Mutating a minibinder against a NIPSNAP domain

A leucine on one of the target's helices stood out at this site, where a helical surface meets a neighbouring set of strands. The target was a NIPSNAP domain-containing protein from Pseudonocardiaceae, possibly one domain of a longer chain, and the binder was a helical miniprotein of 70 residues. All structures and binding effects here were computed, so however plausible, they remain unmeasured predictions.

Target sequence: MEFRCIKVRLHPGRRARAVEWMRSFGERYSEAVEAMNNNGLRHEVVFLGSDADGDYLLMMQASDDFAATTRAFLNSTLPIDREALAVLDDIGERGQELPVLVQLHANE

Starting binder: DVLEEFREGLEEIRGTGNEEAVEEYEELLEMYQEAVEEAEDDDDPDEDVRRKIGALRFFLRFLIFRFLGR

The predicted pose of the binder on its target:
């Protein structure tokens, strides 16, 4: 299982839209899980942050094959994924991968 | 233009010798080219096609950063 962290710089004024989008997955939990199963995304945790240059999301993801996950997401016909493409296009200025320094897994 | 940027990115990634990176990037670039061609064949392209083009630009630039550090 591979992990990655993507820092998604938001366009100015898009903080509220991004928060609304992320919270919608909690409201549509079973639909979000269906989409994750369709593309192979195993885990996702999203954090909201700010710095002198504006707002950003930190999207921490886990997948066995991120290339396959990205391909399946881009080609998905699931409504939640088509909406995600639209929102990403609207709010995301650019993405930057942060390096993973260590992965630790407790036996629990 | 944007397509030229991504073609240059492919050549730079090829220069790294990382064959897995090349395969991942080429796949997305092919999808981008196909989406752009589909949009050009229609005077009023489907909103889904336009949004897919935007997402593909995002991911291609992400891969340039991932593999080239810029």
């Amino acid at each position: 299982m591979e992990f990655r962290c993507i820092k998604v710089r938001l366009h100015p004024g898009r903080r509220a839209r991004a928060v609304e989008w992320m919270r919608s997955f909690g409201e549509r939990y079973s639909e979000a899980v269906e989409a994750m199963n369709n593309n192979g995304l195993r885990h996702e945790v999203v954090f909201l942050g700010s710095d002198a240059d504006g707002d950003y999301l930190l999207m921490m993801q886990a997948s066995d094959d991120f290339a396959a996950t990205t391909r399946a997401f881009l080609n998905s016909t699931l409504p939640i994924d088509r909406e995600a493409l639209a929102v990403l296009d609207d709010i995301g200025e650019r993405g930057q991968e942060l390096p993973v320094l260590v992965q630790l897994h407790a036996n629990e | 233009d944007v397509l030229e940027e991504f073609r240059e990115g492919l050549e730079e990634i090829r220069g790294t010798g990382n064959e897995e990176a090349v395969e991942e990037y080429e796949e997305l670039l092919e999808m981008y080219q196909e989406a752009v061609e589909e949009a050009e064949d229609d005077d009023d392209p489907d909103e889904d096609v336009r949004r897919k083009i935007g997402a593909l630009r995002f991911f291609l630039r992400f891969l340039i950063f991932r593999f080239l550090g810029r």

That leucine, target L74, lay against binder M31, L56 and F59. The binder's second helix met target A67, T70, R71 and L74, while its third extended from the target's helices to the strands around G95 and E97. All mutations were in the binder, each mutant being made from and compared with the parent sequence, the best design up to that point.

1. R51I and G54R changed the third helix, where R51 had rested on target A86 and G54 had only grazed target D89. The pair was expected to help and became the parent sequence. I51 lay across target L85, A86 and D89, and R54 formed a salt bridge with D89, although binder F58 lost some packing. Both a branched hydrocarbon on a partly nonpolar patch and a positive charge beside an aspartate make chemical sense, so either could have supplied the gain.

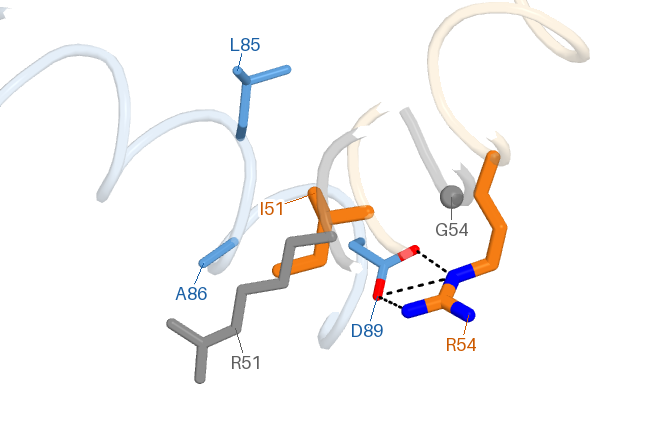
R51I and G54R beside target L85, A86 and D89, with old side chains in gray, new ones in orange and target residues in blue. Only one of the repeated predictions is pictured each time, with dashes for its possible hydrogen bonds; the text counts only contacts that most of the models share.

2. D48I and R66K replaced two salt-bridging residues, D48 paired with target R82 and R66 with target E97. Little change was expected, and the parent sequence stayed. I48 packed against R82 without the charge pairing, while K66 kept the bridge to E97. Either both mutations were mild or their effects cancelled.

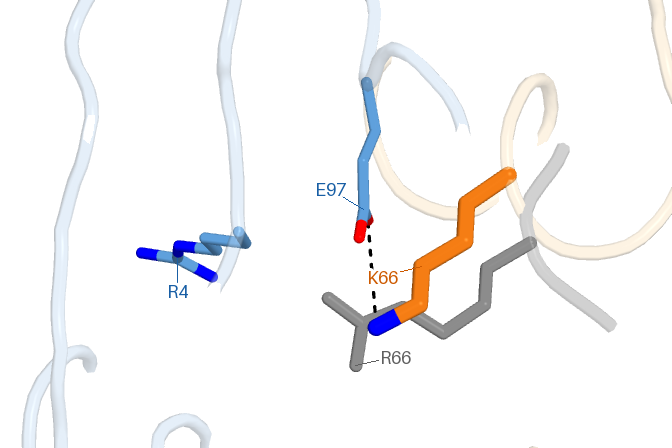
R66K with target R4 and E97.

3. E27W and D48E altered the glutamate bridged to target R71 and the aspartate bridged to target R82. This mutant was expected to hurt binding and was dropped. E48 kept its bridge, but W27 merely packed on R71, and binder L28, M31 and K52 lost their contacts with target T70, L74 and N75, respectively. The bulky indole may have pushed the binder off this helix, though it was not tested alone.

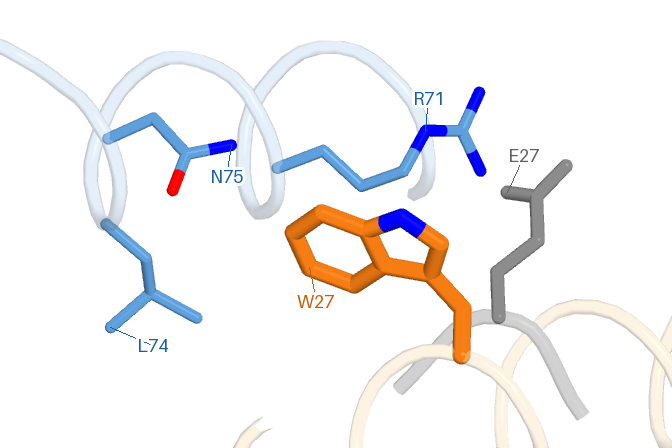
E27W near target R71, L74 and N75.

4. M31L and F59N both involved residues touching target L74, with F59 also covering target T70. The combination was expected to hurt and was set aside. The binder could no longer be placed reliably, leaving no new contacts to interpret. A small polar amide is a poor substitute for a phenyl ring on a hydrophobic surface, but the change at 31 may also have mattered.

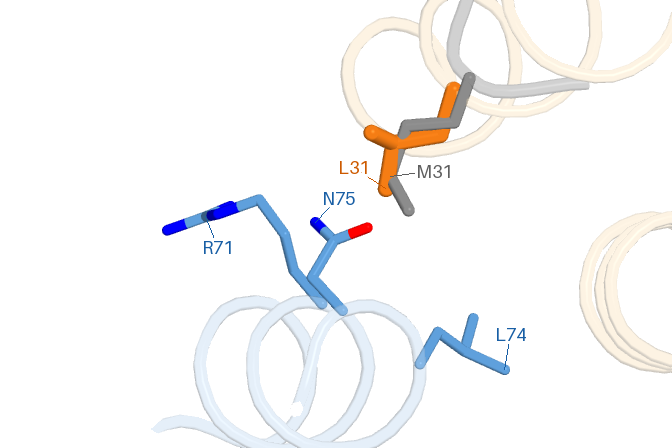
M31L with target R71, L74 and N75.

5. E24K and L28Y changed the second helix, where E24 had leaned on target A67 and L28 on target T70. These too were expected to hurt, so the parent sequence stood. The model settled on no trustworthy binding position. Charge reversal near target R71 and crowding by the tyrosine were both possible causes.

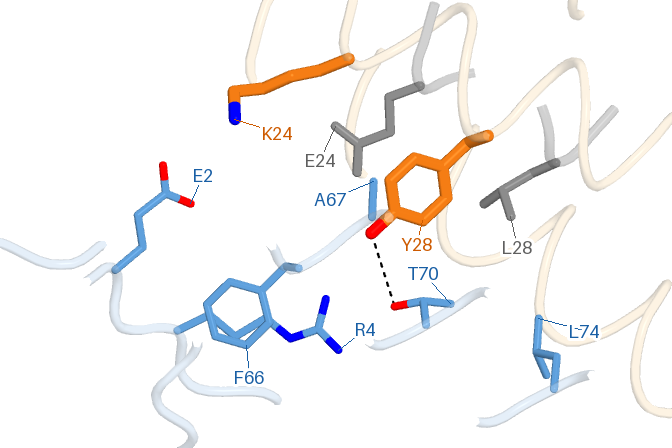
L28Y and E24K near target R4, A67, T70 and L74.

6. R54N and F59Y replaced the arginine paired with target D89 and the ring covering target T70 and L74. The expected effect was neutral, and neither was kept. N54 hydrogen-bonded to D89, binder R50 took over the salt bridge, and Y59 packed as the phenylalanine had. D89 thus retained polar partners and L74 its aromatic cover, which probably explains the tolerance.

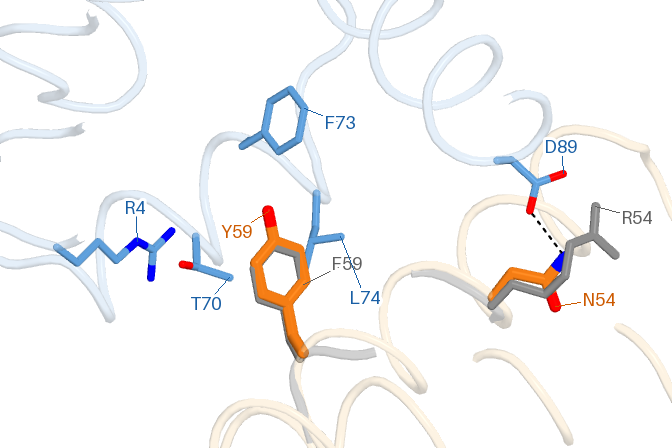
F59Y and R54N with target T70, F73, L74 and D89.

7. I51M changed only the isoleucine lying across target L85, A86 and D89. It was expected to hurt, and isoleucine stayed. No dependable arrangement of the complex emerged. Since methionine is also nonpolar, the patch seemed to prefer a compact, branched shape to a long, flexible one.

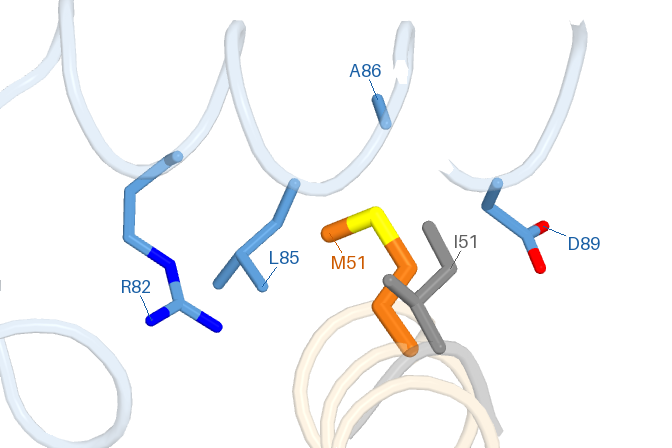
I51M beside target R82, L85, A86 and D89.

8. R54M and F58M put methionines in place of the arginine bridging to target D89 and the ring resting on target G95. The mutant was rejected, as it was expected to hurt. Each methionine only brushed its partner, although binder R50 again bridged to D89. Methionine can neither hydrogen-bond well to a carboxylate nor lie flat over a glycine as a ring can, and either shortcoming could have counted.

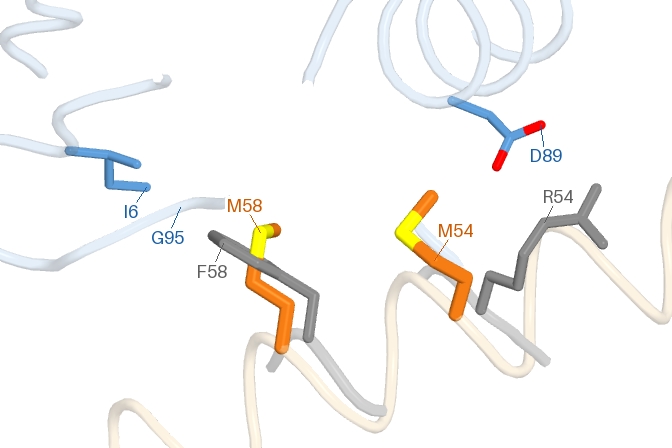
R54M and F58M with target I6, D89 and G95.

9. K52R and F62L changed a lysine hydrogen-bonded to target N75 and a phenylalanine packed on target I6 and E97. Together they were expected to help greatly, and the mutant became the parent sequence. R52 kept N75 and also reached the backbone of target L74. L62 settled against target I6, G95, Q96 and E97, while binder F59 gained target F73 and binder F65 gained target Q96. The smaller leucine may have let the helix sit closer while the arginine's extra donors anchored it, but their shares could not be separated.

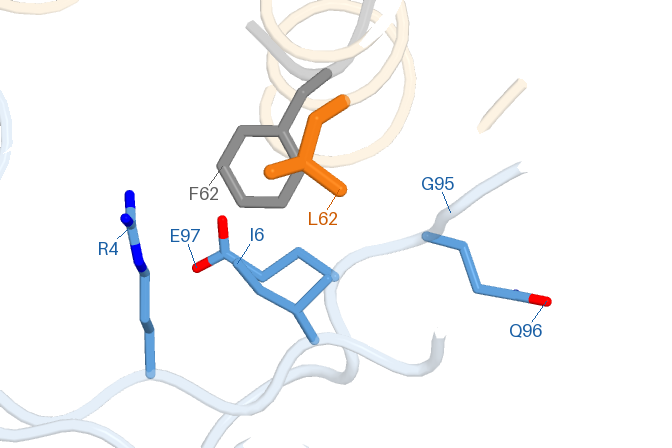
F62L among target R4, I6, G95, Q96 and E97.

10. R66K, now alone, replaced the arginine that packed on and bridged to target E97. It was expected to help and was carried forward. K66 made the same contacts, and farther off binder M31 picked up target R71. The local contacts did not explain the gain. Its neutral showing in mutant 2 may have reflected the accompanying D48I or the earlier parent sequence.

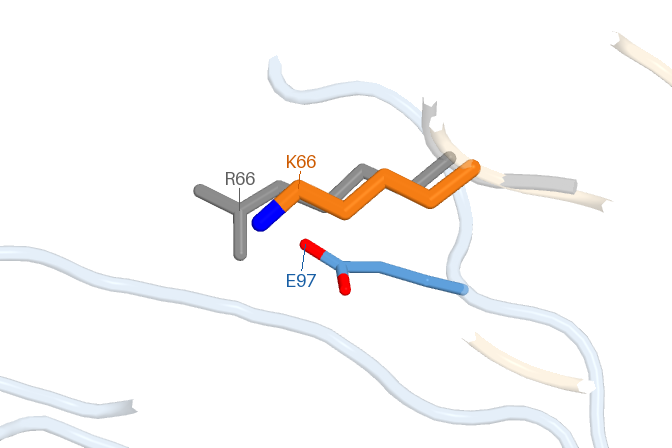
R66K beside target E97.

11. D48E and R54Y changed the residues salt-bridged to target R82 and D89, respectively. The pair was expected to hurt and went no further. E48 kept its bridge, and Y54 packed on target L88 and D89 and hydrogen-bonded to the backbone of target L88 and G92, while binder M31 lost target R71. These new contacts may not have repaid the loss of a side chain that complemented D89's carboxylate.

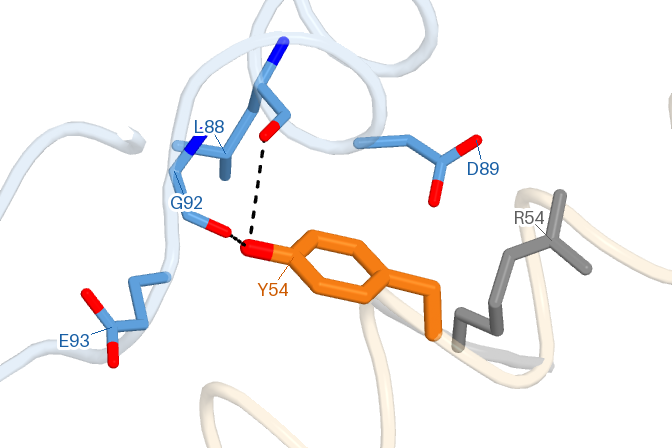
R54Y with target L88, D89, G92 and E93.

12. L28D and R54P replaced the leucine on target T70 and the arginine on target D89. They were expected to hurt badly and were discarded. D28 found a salt bridge with target R71, but P54 only packed on D89, and binder I51 slipped off target A86 and D89. Proline probably distorted the third helix, and an aspartate in place of a packing leucine may have added to the cost.

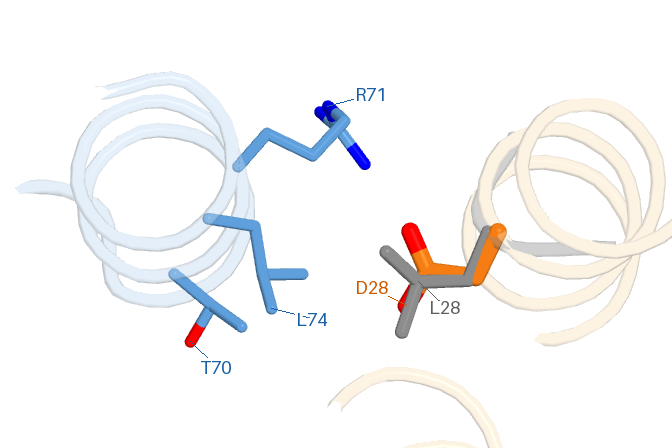
L28D near target T70, R71 and L74.

13. D43G changed a loop residue that had no lasting contact with the target. It was expected to make little difference, and the parent sequence was retained. G43 also stayed clear of the target, which would account for the indifference, and binder F58's added contact with target L88 brought no evident benefit.

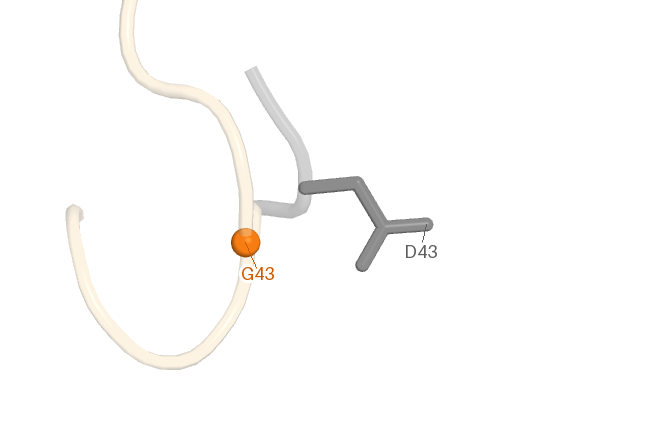
D43G, with no target residue close enough to be drawn.

14. L28V and L56F changed leucines that had packed on target T70 and L74, respectively. This mutant was expected to hurt severely and was not kept. V28 scarcely reached L74, and although F56 packed on it, binder R52 lost its bond to the L74 backbone and came close to the like charge of target R82. Binder E27 also lost packing on target R71. Shrinking one side chain while enlarging the other may have tilted the binder.

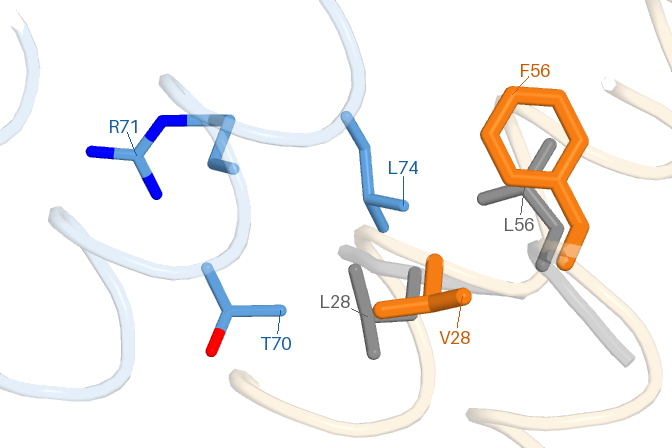
L28V and L56F with target T70, R71 and L74.

15. I51F replaced the isoleucine on target L85, A86 and D89, with nothing else altered. It was expected to hurt a great deal, so I51 remained. The ring touched A86 and D89 but missed L85, and binder M31 lost target R71. As with methionine, shape appeared to matter more than hydrophobicity alone.

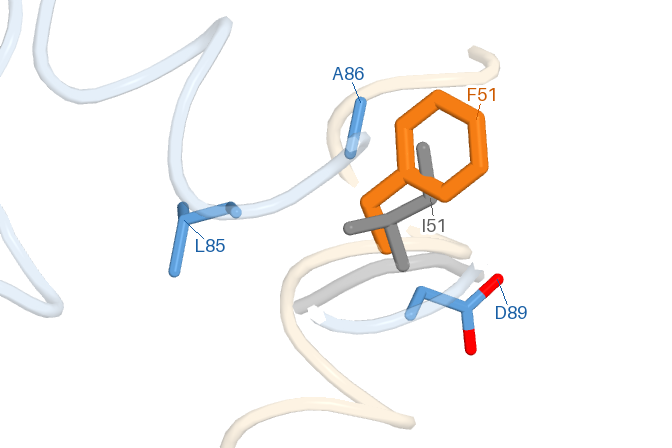
I51F beside target L85, A86 and D89.

16. E27Q and A55S changed the glutamate that packed on and bridged to target R71, and an alanine in glancing contact with target L74 and L85. The pair was expected to help and became the parent sequence. Q27 hydrogen-bonded to R71 and still packed against it, while S55 remained marginal. Binder F58 gained target V8 and L88, and binder D48 lost its bridge to target R82. A neutral polar partner apparently sufficed for R71, though the benefit could not be assigned to either mutation.

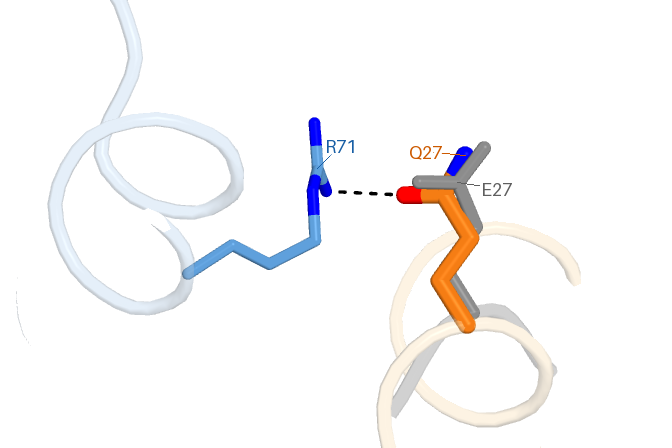
E27Q beside target R71.

17. E38R and F58W changed a glutamate without steady target contact and the ring packed on target V8, L88, R94 and G95. They were expected neither to help nor to hurt, and were not adopted. R38 stayed off the target, while W58 kept the packing and hydrogen-bonded to the backbone of target G92. The site seemed to have room for the larger ring without rewarding it.

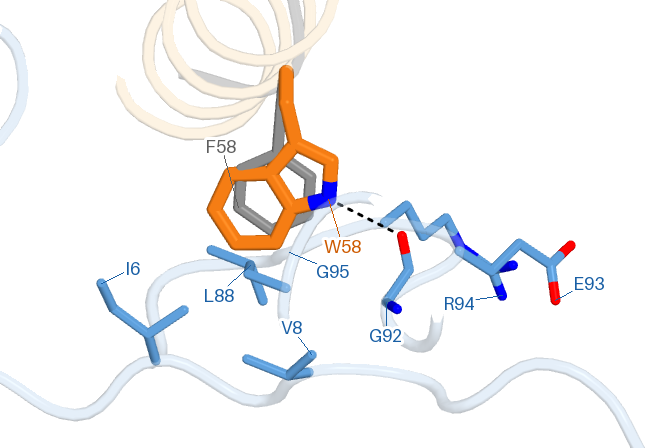
F58W among target V8, L88, G92, R94 and G95.

18. D48E and F58W changed an aspartate that by now had no steady partner and the same ring on target V8, L88, R94 and G95. Binding was expected to be much the same, so the parent sequence stayed. E48 restored the bridge to target R82 and W58 again bonded to the target G92 backbone, but binder I51 lost target L85. The added polar contacts may have been worth little, or been offset by that loss.

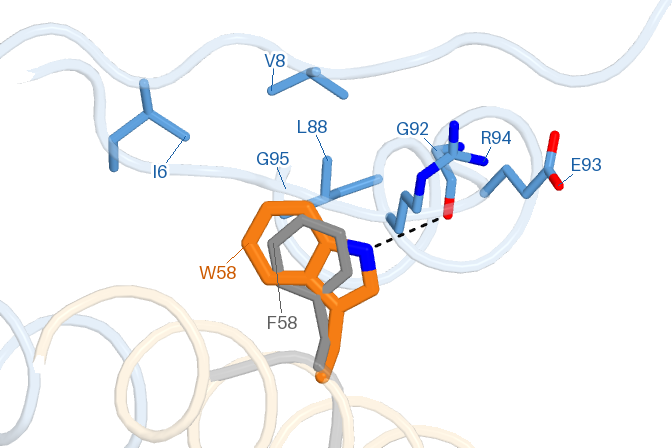
F58W with target I6, V8, L88, G92 and G95.

The best design overall was mutant 16, carrying E27Q, R51I, K52R, G54R, A55S, F62L and R66K. Its interface was modelled with confidence, and it was predicted to bind far better than the starting binder.

Final binder: DVLEEFREGLEEIRGTGNEEAVEEYEQLLEMYQEAVEEAEDDDDPDEDVRIRIRSLRFFLRLLIFKFLGR

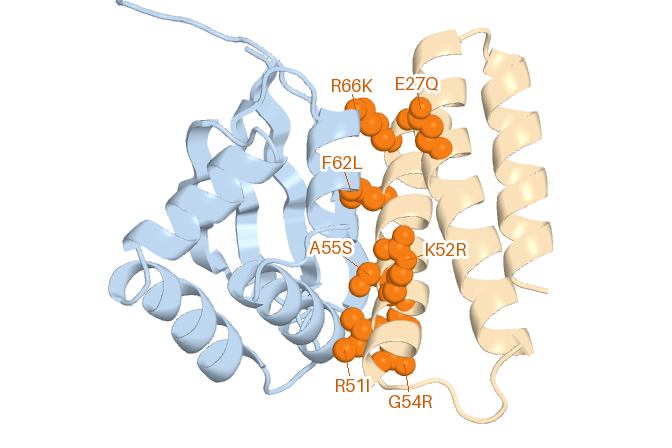
The whole final complex, with the target in pale blue, the binder in pale orange and side chains that differ from the start as orange spheres.

For this target, the predictions favored a closely fitted nonpolar core, mostly from the binder's third helix: isoleucine at 51 on target L85 and A86, an aromatic ring at 58 over target V8, L88 and G95, another at 59 over target T70, F73 and L74, and leucine at 62 against target I6 and the G95 to E97 strand. Binder M31 completed the cover of L74. Around this core they favored arginine at 52 for target N75 and the L74 backbone, arginine or perhaps asparagine at 54 for target D89, lysine at 66 for target E97, and glutamine at 27 for target R71. A salt bridge to target R82 appeared dispensable.

The clearest things to avoid were methionine and phenylalanine at 51, each predicted to hurt on its own. The other warnings came from paired mutations and were less certain: tryptophan at 27, replacing the leucines at 28 or 56, losing the ring at 58 or 59, and methionine, tyrosine or proline at 54.